Binder design against a bacterial Fic family protein

The binder covers a stretch of this Fic family protein that takes in an exposed strand, the loops around it and a tyrosine-bearing helix near the C-terminus. It is a minibinder of 90 residues. All structures and outcomes here are computed predictions, and none comes from an assay.

Target sequence: MTNEEIEFLKESNAIEREYSDKALQDAIKAWQYLKKQDKLTDKVVLRTHELLTKRIMHPDASGRLRQCKVYIGGREGMEWRMIPDALDEWCKDANTSAKVPGIDGKHIKIDHVAYEKIHPFVDGNGRTGRMFLNWARIKAGLPILIIHEGAEQYEYYKWFEDPRA

Starting binder sequence: MSEEILVNIRARFRGPPTENSIPVSADGLPVESVDELVAFLREVGIEVSEEARAQLERAFREARDGKEPVKVAEKDGREVFVSAFLREER

Backbone model:
């Protein structure tokens, strides 16, 4: 693993106020698994989440799609019964964007926002989503994107604002 | 115009997920007051104790940089945290 990859994982955890060495080791394991995958599939998404969260989440939640409501930014999120189909279509989009990323990875950024709107898990959506973002960037030959806790984190939150509001 | 307070809301689940385990997540949710936030949390099934409410009042006044999360619920395998900060810190 490169120093940039370790920094990415550390800062991605820090965005979630997670600073422990054990959480970093779990993120490293999930990332190393994910890097070996040629394509994203529902199973790859679930396994990545499981590896990230199995130390801290119940086995019935780690690596399992949520089966409950979620509220994201003051709005009720996607109906959970729709998640399996939405995630399947999202994986197809992400695999396409890894081949055709757009200027500076614009399509990969769009996919990241879409993933977080699906919000497929009860927890760990931000960290897994940022892993899939960088998976696609690496496949596309782009540099890893590191979003640092603090000022960059607040700019990153603007990605999720609805510009049509 | 008054400065807008934003909150991050995070839920952590240690127990099995159920239909009664409604996760709530927010990144930069605008709120005008602690009363508004407490009303929102109640709507999604989270009762905020008087102690947690007092800590939220303090966070809205003093720790508006997001560095002191307030645990607003710890029940039924669910822990919910709120961090408060200004929308456009400069």
């Amino acid at each position: 693993m490169t120093n940039e990859e370790i920094e990415f994982l550390k800062e991605s955890n820090a965005i979630e106020r997670e600073y422990s060495d054990k959480a970093l080791q779990d993120a490293i394991k999930a990332w190393q698994y994910l890097k070996k995958q040629d394509k994203l599939t529902d199973k790859v998404v679930l396994r990545t989440h499981e590896l990230l969260t199995k130390r801290i989440m119940h086995p019935d939640a780690s690596g399992r799609l949520r089966q409950c409501k979620v509220y994201i930014g003051g709005r009720e999120g996607m109906e959970w019964r729709m998640i399996p189909d939405a995630l399947d279509e999202w994986c197809k989009d992400a695999n396409t964007s890894a081949k055709v990323p757009g200027i500076d990875g614009k399509h990969i950024k769009i996919d990241h926002v879409a993933y977080e709107k699906i919000h497929p898990f009860v927890d760990g959506n931000g960290r897994t989503g940022r892993m899939f973002l960088n998976w696609a960037r690496i496949k596309a030959g782009l540099p890893i994107l590191i979003i640092h806790e603090g000022a960059e984190q607040y700019e990153y939150y603007k990605w999720f604002e609805d510009p049509r509001a | 115009m008054s400065e807008e307070i934003l909150v991050n809301i995070r839920a952590r689940f240690r127990g099995p997920p159920t239909e009664n385990s409604i996760p709530v997540s927010a990144d930069g949710l605008p709120v005008e007051s602690v009363d508004e936030l407490v009303a929102f949390l109640r709507e999604v099934g989270i009762e905020v104790s008087e102690e947690a409410r007092a800590q939220l009042e303090r966070a809205f006044r003093e720790a508006r940089d997001g560095k002191e999360p307030v645990k607003v619920a710890e029940k039924d395998g669910r822990e919910v945290f709120v961090s408060a900060f200004l929308r456009e810190e400069r």

Each design makes one swap in the running best, which at first is the starting binder. Swaps always refer to binder residues.

1. Problem: Binder A26, in the second strand, grazes the target's G73. True or false: A26→I would outperform the running best in predicted binding. Solution: False, it is predicted to underperform. The model cannot place this design confidently on the target. A branched side chain may be too bulky beside the strand pairing that binder S25 makes. A26 stays.

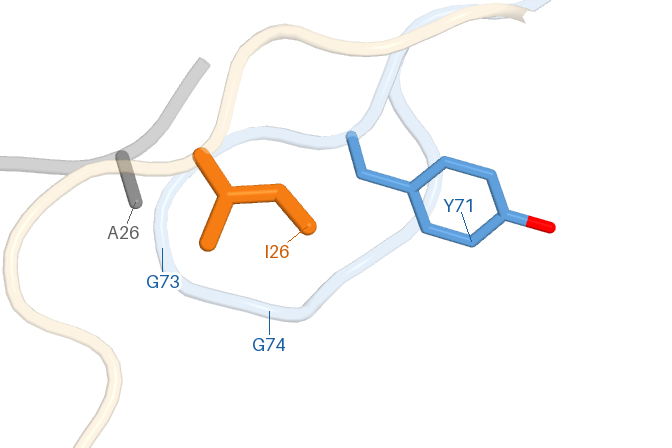
A26→I beside target Y71, G73 and G74, with the old side chain gray, the new one orange and the target's residues blue. Each close-up shows one of several predicted models, with close polar atoms joined by dashes; the text counts only contacts that most of the models share.

2. Problem: Binder E19, in a loop, lightly touches target Q67. Predict the direction in which E19→R shifts affinity. Solution: Neither direction; computed affinity is about unchanged. Arginine only brushes target Q67 and C68, so charge seems to matter little at this peripheral spot. E19 stays.

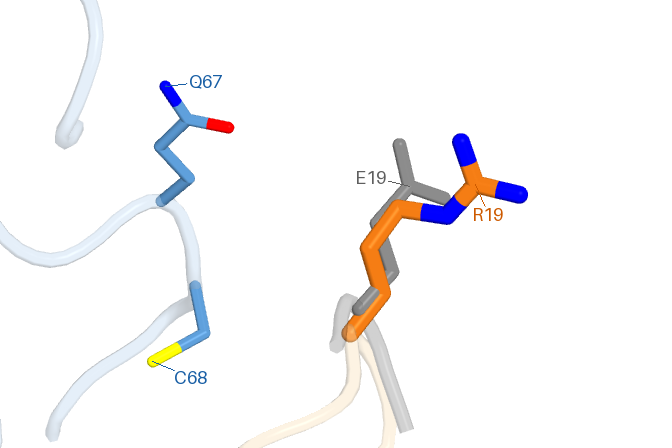
E19→R near target Q67 and C68.

3. Problem: Binder E88, in the C-terminal loop, has no lasting contact with the target. Any binding penalty from E88→P? Solution: None; the prediction is a bonus. Proline rests against target A151 and Y154, and binder K67 gains contact with target Y19. The new packing may help, as may removing a negative charge near a helix flanked by glutamates. This design becomes the running best.

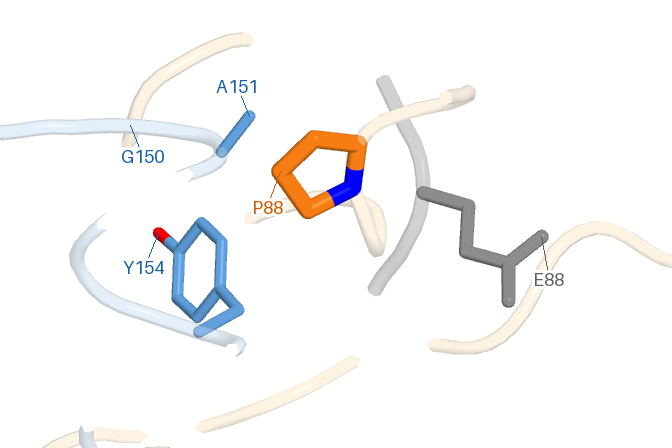
E88→P near target G150, A151 and Y154, with the old binder laid onto the new pose.

4. Problem: Binder R14, in the loop after the first strand, skims target H58. True or false: R14→E would bind the target better than the running best. Solution: False, its modelled binding is weaker. Glutamate still skims H58, but binder P16 loses its packing there. Arginine's long side chain or positive charge may help seat this loop. R14 stays.

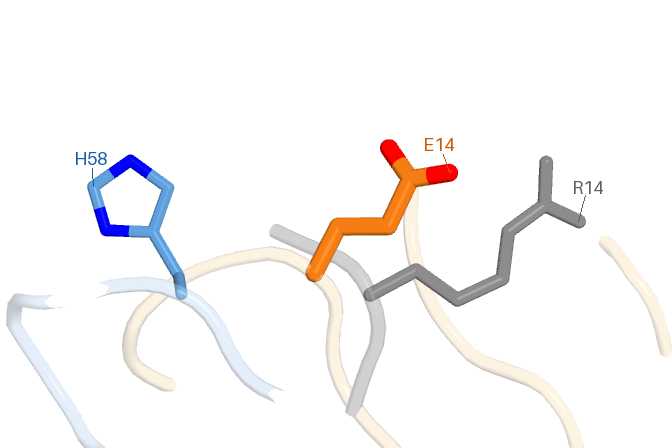
R14→E beside target H58.

5. Problem: Binder A11, in the first strand, makes marginal contact with target V122 and D123. Which way does A11→K move affinity? Solution: Downward; predicted affinity drops sharply. No reliable bound arrangement emerges. Although an aspartate lies nearby, there is probably too little room for a long, charged side chain. The swap is discarded.

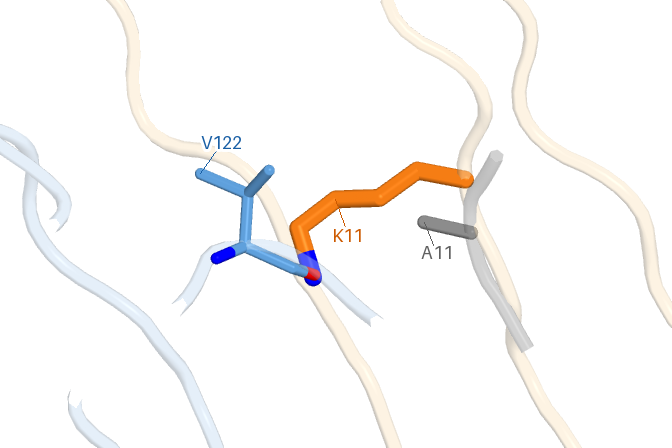
A11→K beside target V122.

6. Problem: Binder P88 lies against target A151 and Y154. Does P88→N carry a binding penalty? Solution: None is predicted, and no bonus either. Asparagine only grazes Y154. Binder K67 loses contact with target Y19, while binder L29 gains contact with target G73. The tie suggests that the earlier gain owes more to losing glutamate than to proline's packing. P88 stays.

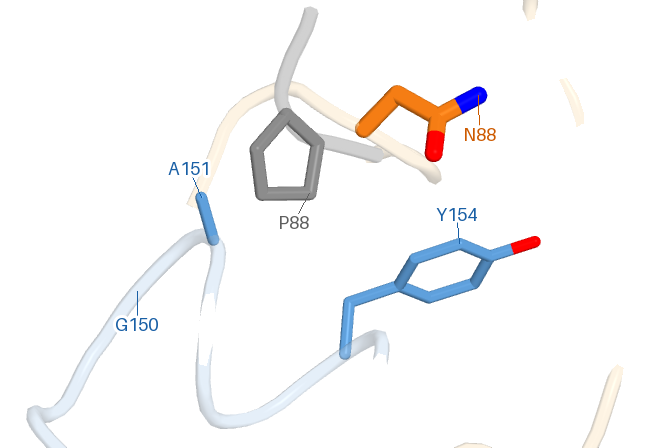
P88→N near target G150, A151 and Y154.

7. Problem: Binder G15, a loop residue, brushes target H58. True or false: G15→H would beat the running best at binding. Solution: False, it is expected to fall short. Histidine makes no firmer contact with H58. Binder P17 picks up target C68, while binder I22 lets go of target K69. The loop may depend on backbone angles that glycine adopts most easily. G15 stays.

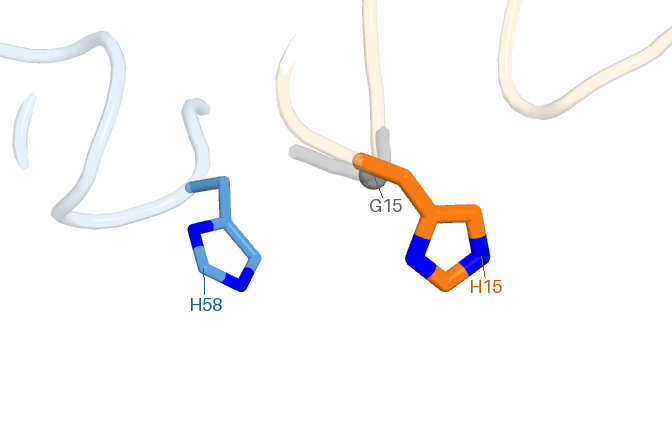
G15→H beside target H58.

8. Problem: Binder G28, in the second strand, is just within reach of target Y157. Predict how G28→M shifts affinity. Solution: Neither up nor down; modelled affinity stays about level. Methionine packs against Y157, but binder L6, K67 and P88 lose their contacts with target Y154, Y19 and A151, respectively. The local gain seems to be offset elsewhere. G28 stays.

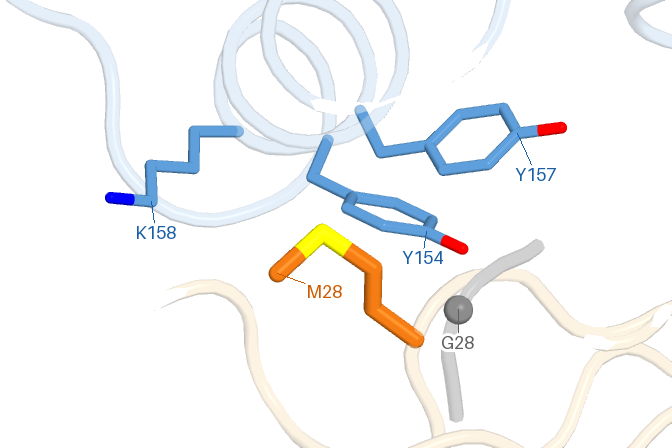
G28→M near target Y154, Y157 and K158.

9. Problem: Binder D27, also in the second strand, sits against target Y157. Any cost to binding from D27→E? Solution: Yes, a predicted penalty. The model finds no trustworthy placement for this design. The charge is the same, so length is the likely trouble: an extra methylene could crowd the site or push the carboxylate toward target E16 and E116. D27 stays.

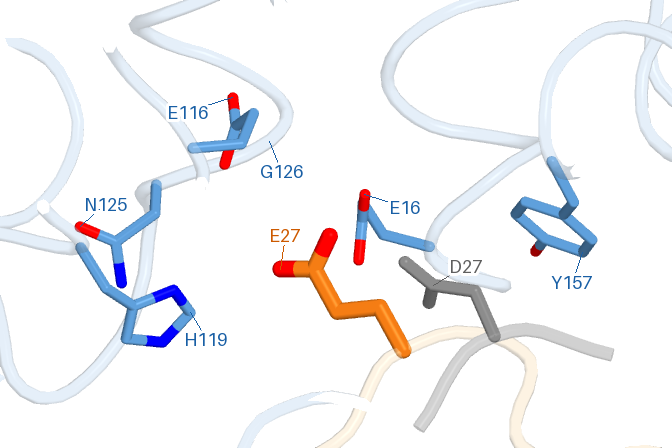
D27→E among target residues including E16, E116, H119 and Y157.

10. Problem: Binder P16, in the loop after the first strand, packs against target H58. True or false: P16→V would outperform the running best. Solution: False, its predicted binding is far weaker. How it would sit on the target is left uncertain. Valine is also small and nonpolar, but it lacks the ring that restrains the backbone and probably shapes this loop. P16 stays.

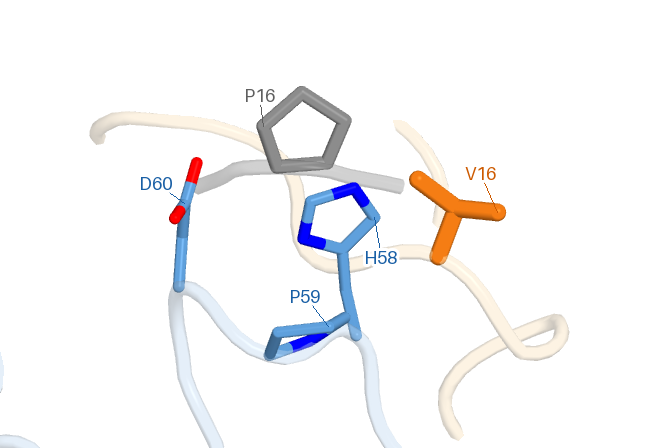
P16→V near target H58, P59 and D60, with the variant laid onto the earlier design's pose.

11. Problem: Binder A11 lightly touches target V122 and D123. In which direction does A11→S shift affinity? Solution: Upward; predicted affinity rises greatly. Serine touches the same residues just as lightly, and binder P69 gains packing against target R17. These contacts do not explain so large a gain. A small polar group may suit a space that lysine overfills. This design becomes the running best.

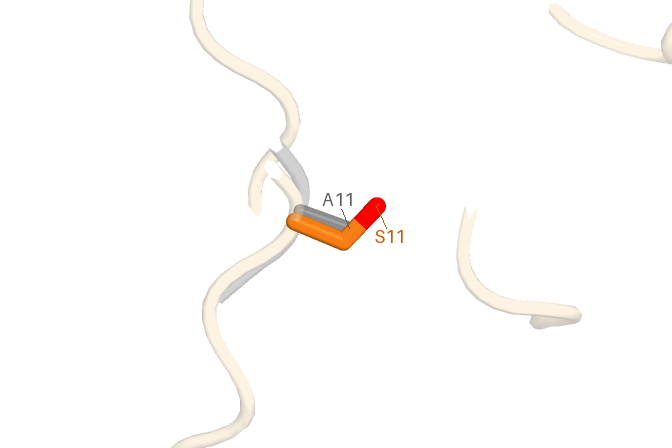
A11→S, with no target residue close enough to be drawn.

12. Problem: Binder P16 rests on target H58. Any binding penalty from P16→N? Solution: Yes, the computed penalty is large. Asparagine leaves H58 to pack against target D60 and hydrogen-bond with it. As with valine, the likely cost is the loss of proline's rigid ring, which the new bond does not repay. P16 stays.

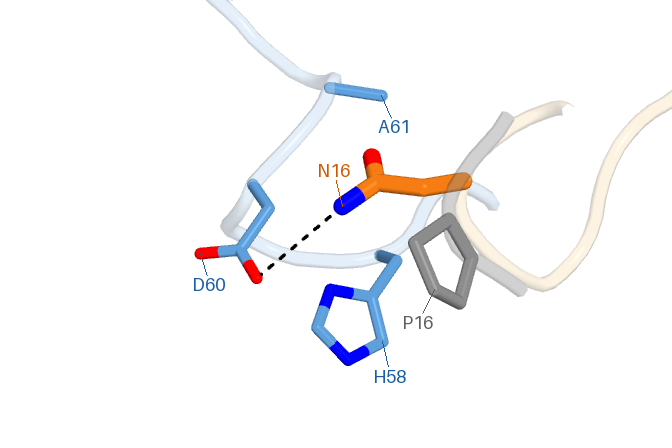
P16→N near target H58, D60 and A61.

13. Problem: Binder R14 now grazes target I56 and H58. True or false: R14→N would improve on the running best in binding. Solution: False, it is predicted to bind less well. Asparagine keeps the same faint contacts, so they do not account for the drop. Since a neutral and an acidic replacement both lose ground, arginine's reach or positive charge probably matters. R14 stays.

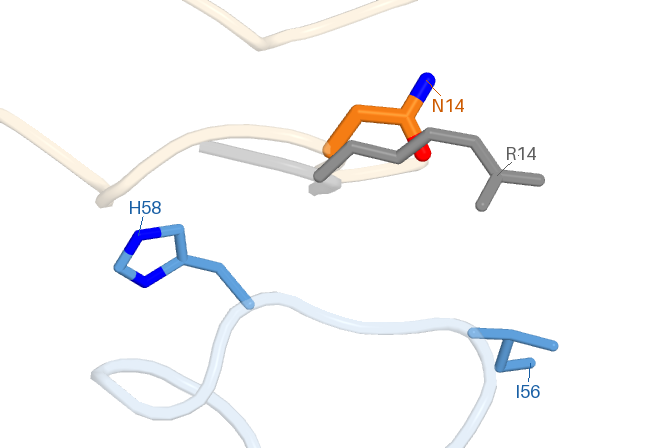
R14→N beside target I56 and H58.

14. Problem: Binder P17, in the same loop, packs against target A61 and V122. Predict the direction in which P17→A moves affinity. Solution: Downward; expected affinity falls steeply. Alanine keeps no stable contact with the target, and binder R87 comes close to the like-charged target K158. Proline probably supplies both nonpolar surface and loop stiffness here. P17 stays.

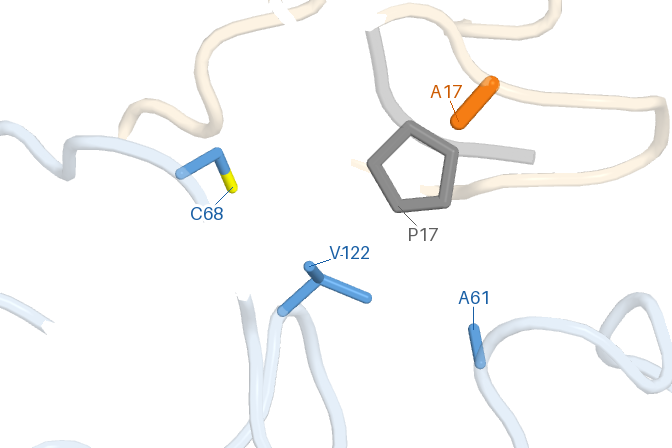
P17→A near target A61, C68 and V122.

15. Problem: Binder P23, in the second strand, packs against target C68, V70 and V122 and makes a backbone hydrogen bond with target Y71. Is there a binding penalty for P23→A? Solution: None; it brings a predicted bonus. Alanine keeps the Y71 bond and the packing on V70 and V122, and adds a backbone hydrogen bond with target K69. Unlike proline, it has an amide hydrogen to donate, which probably extends the strand pairing. Binder R14 also gains a hydrogen bond to the backbone of target I56, and binder S21 meets target C68. Binder P17 loses contact with target V122, and binder I22 with target K69 and V70. This design becomes the running best.

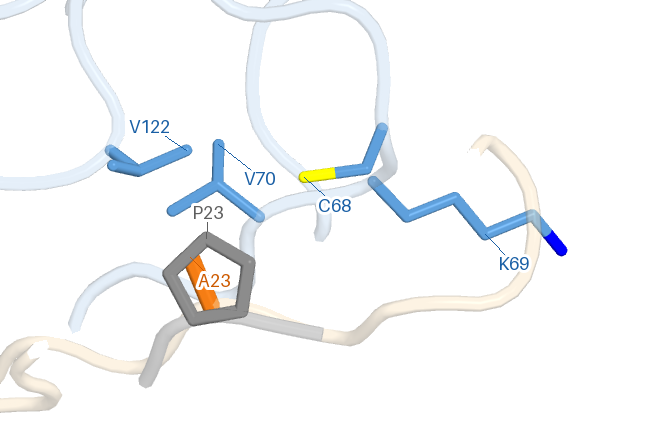
P23→A near target C68, K69, V70 and V122.

The best design overall is design 15, which carries A11→S, P23→A and E88→P. Its predicted binding is far better than the starting binder's, and its interface is modelled with confidence.

Final binder sequence: MSEEILVNIRSRFRGPPTENSIAVSADGLPVESVDELVAFLREVGIEVSEEARAQLERAFREARDGKEPVKVAEKDGREVFVSAFLRPER

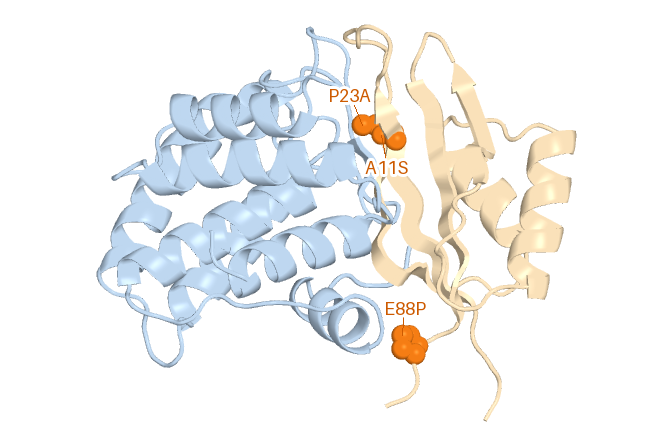
The whole final complex, with the target pale blue, the binder pale orange and the side chains that differ from the start as orange spheres.

The predictions favor a binder that pairs backbone to backbone with target K69, Y71 and G73, through binder positions 23 and 25. Position 23 does better with alanine, whose amide is free to bond, than with proline. Along that strand, short side chains are preferred: alanine over isoleucine at 26, and aspartate over glutamate at 27, against target Y157.

Facing target I56, H58 and A61, the predictions favor a loop with arginine at 14, glycine at 15 and prolines at 16 and 17. Near target V122 and D123, binder position 11 does best with small, polar serine. Beside target Y154, position 88 does as well with neutral asparagine as with proline. The modelled interface also includes a salt bridge from binder R10 to target E16 and a hydrogen bond from binder N8 to target Y157, though no swap tests either.

The changes to avoid, on these predictions, are lysine at 11, glutamate at 88, added bulk at 15, 26 or 27, and the loss of R14 or either proline at 16 and 17. Reversing the charge at 19 or adding methionine at 28 brings no computed benefit.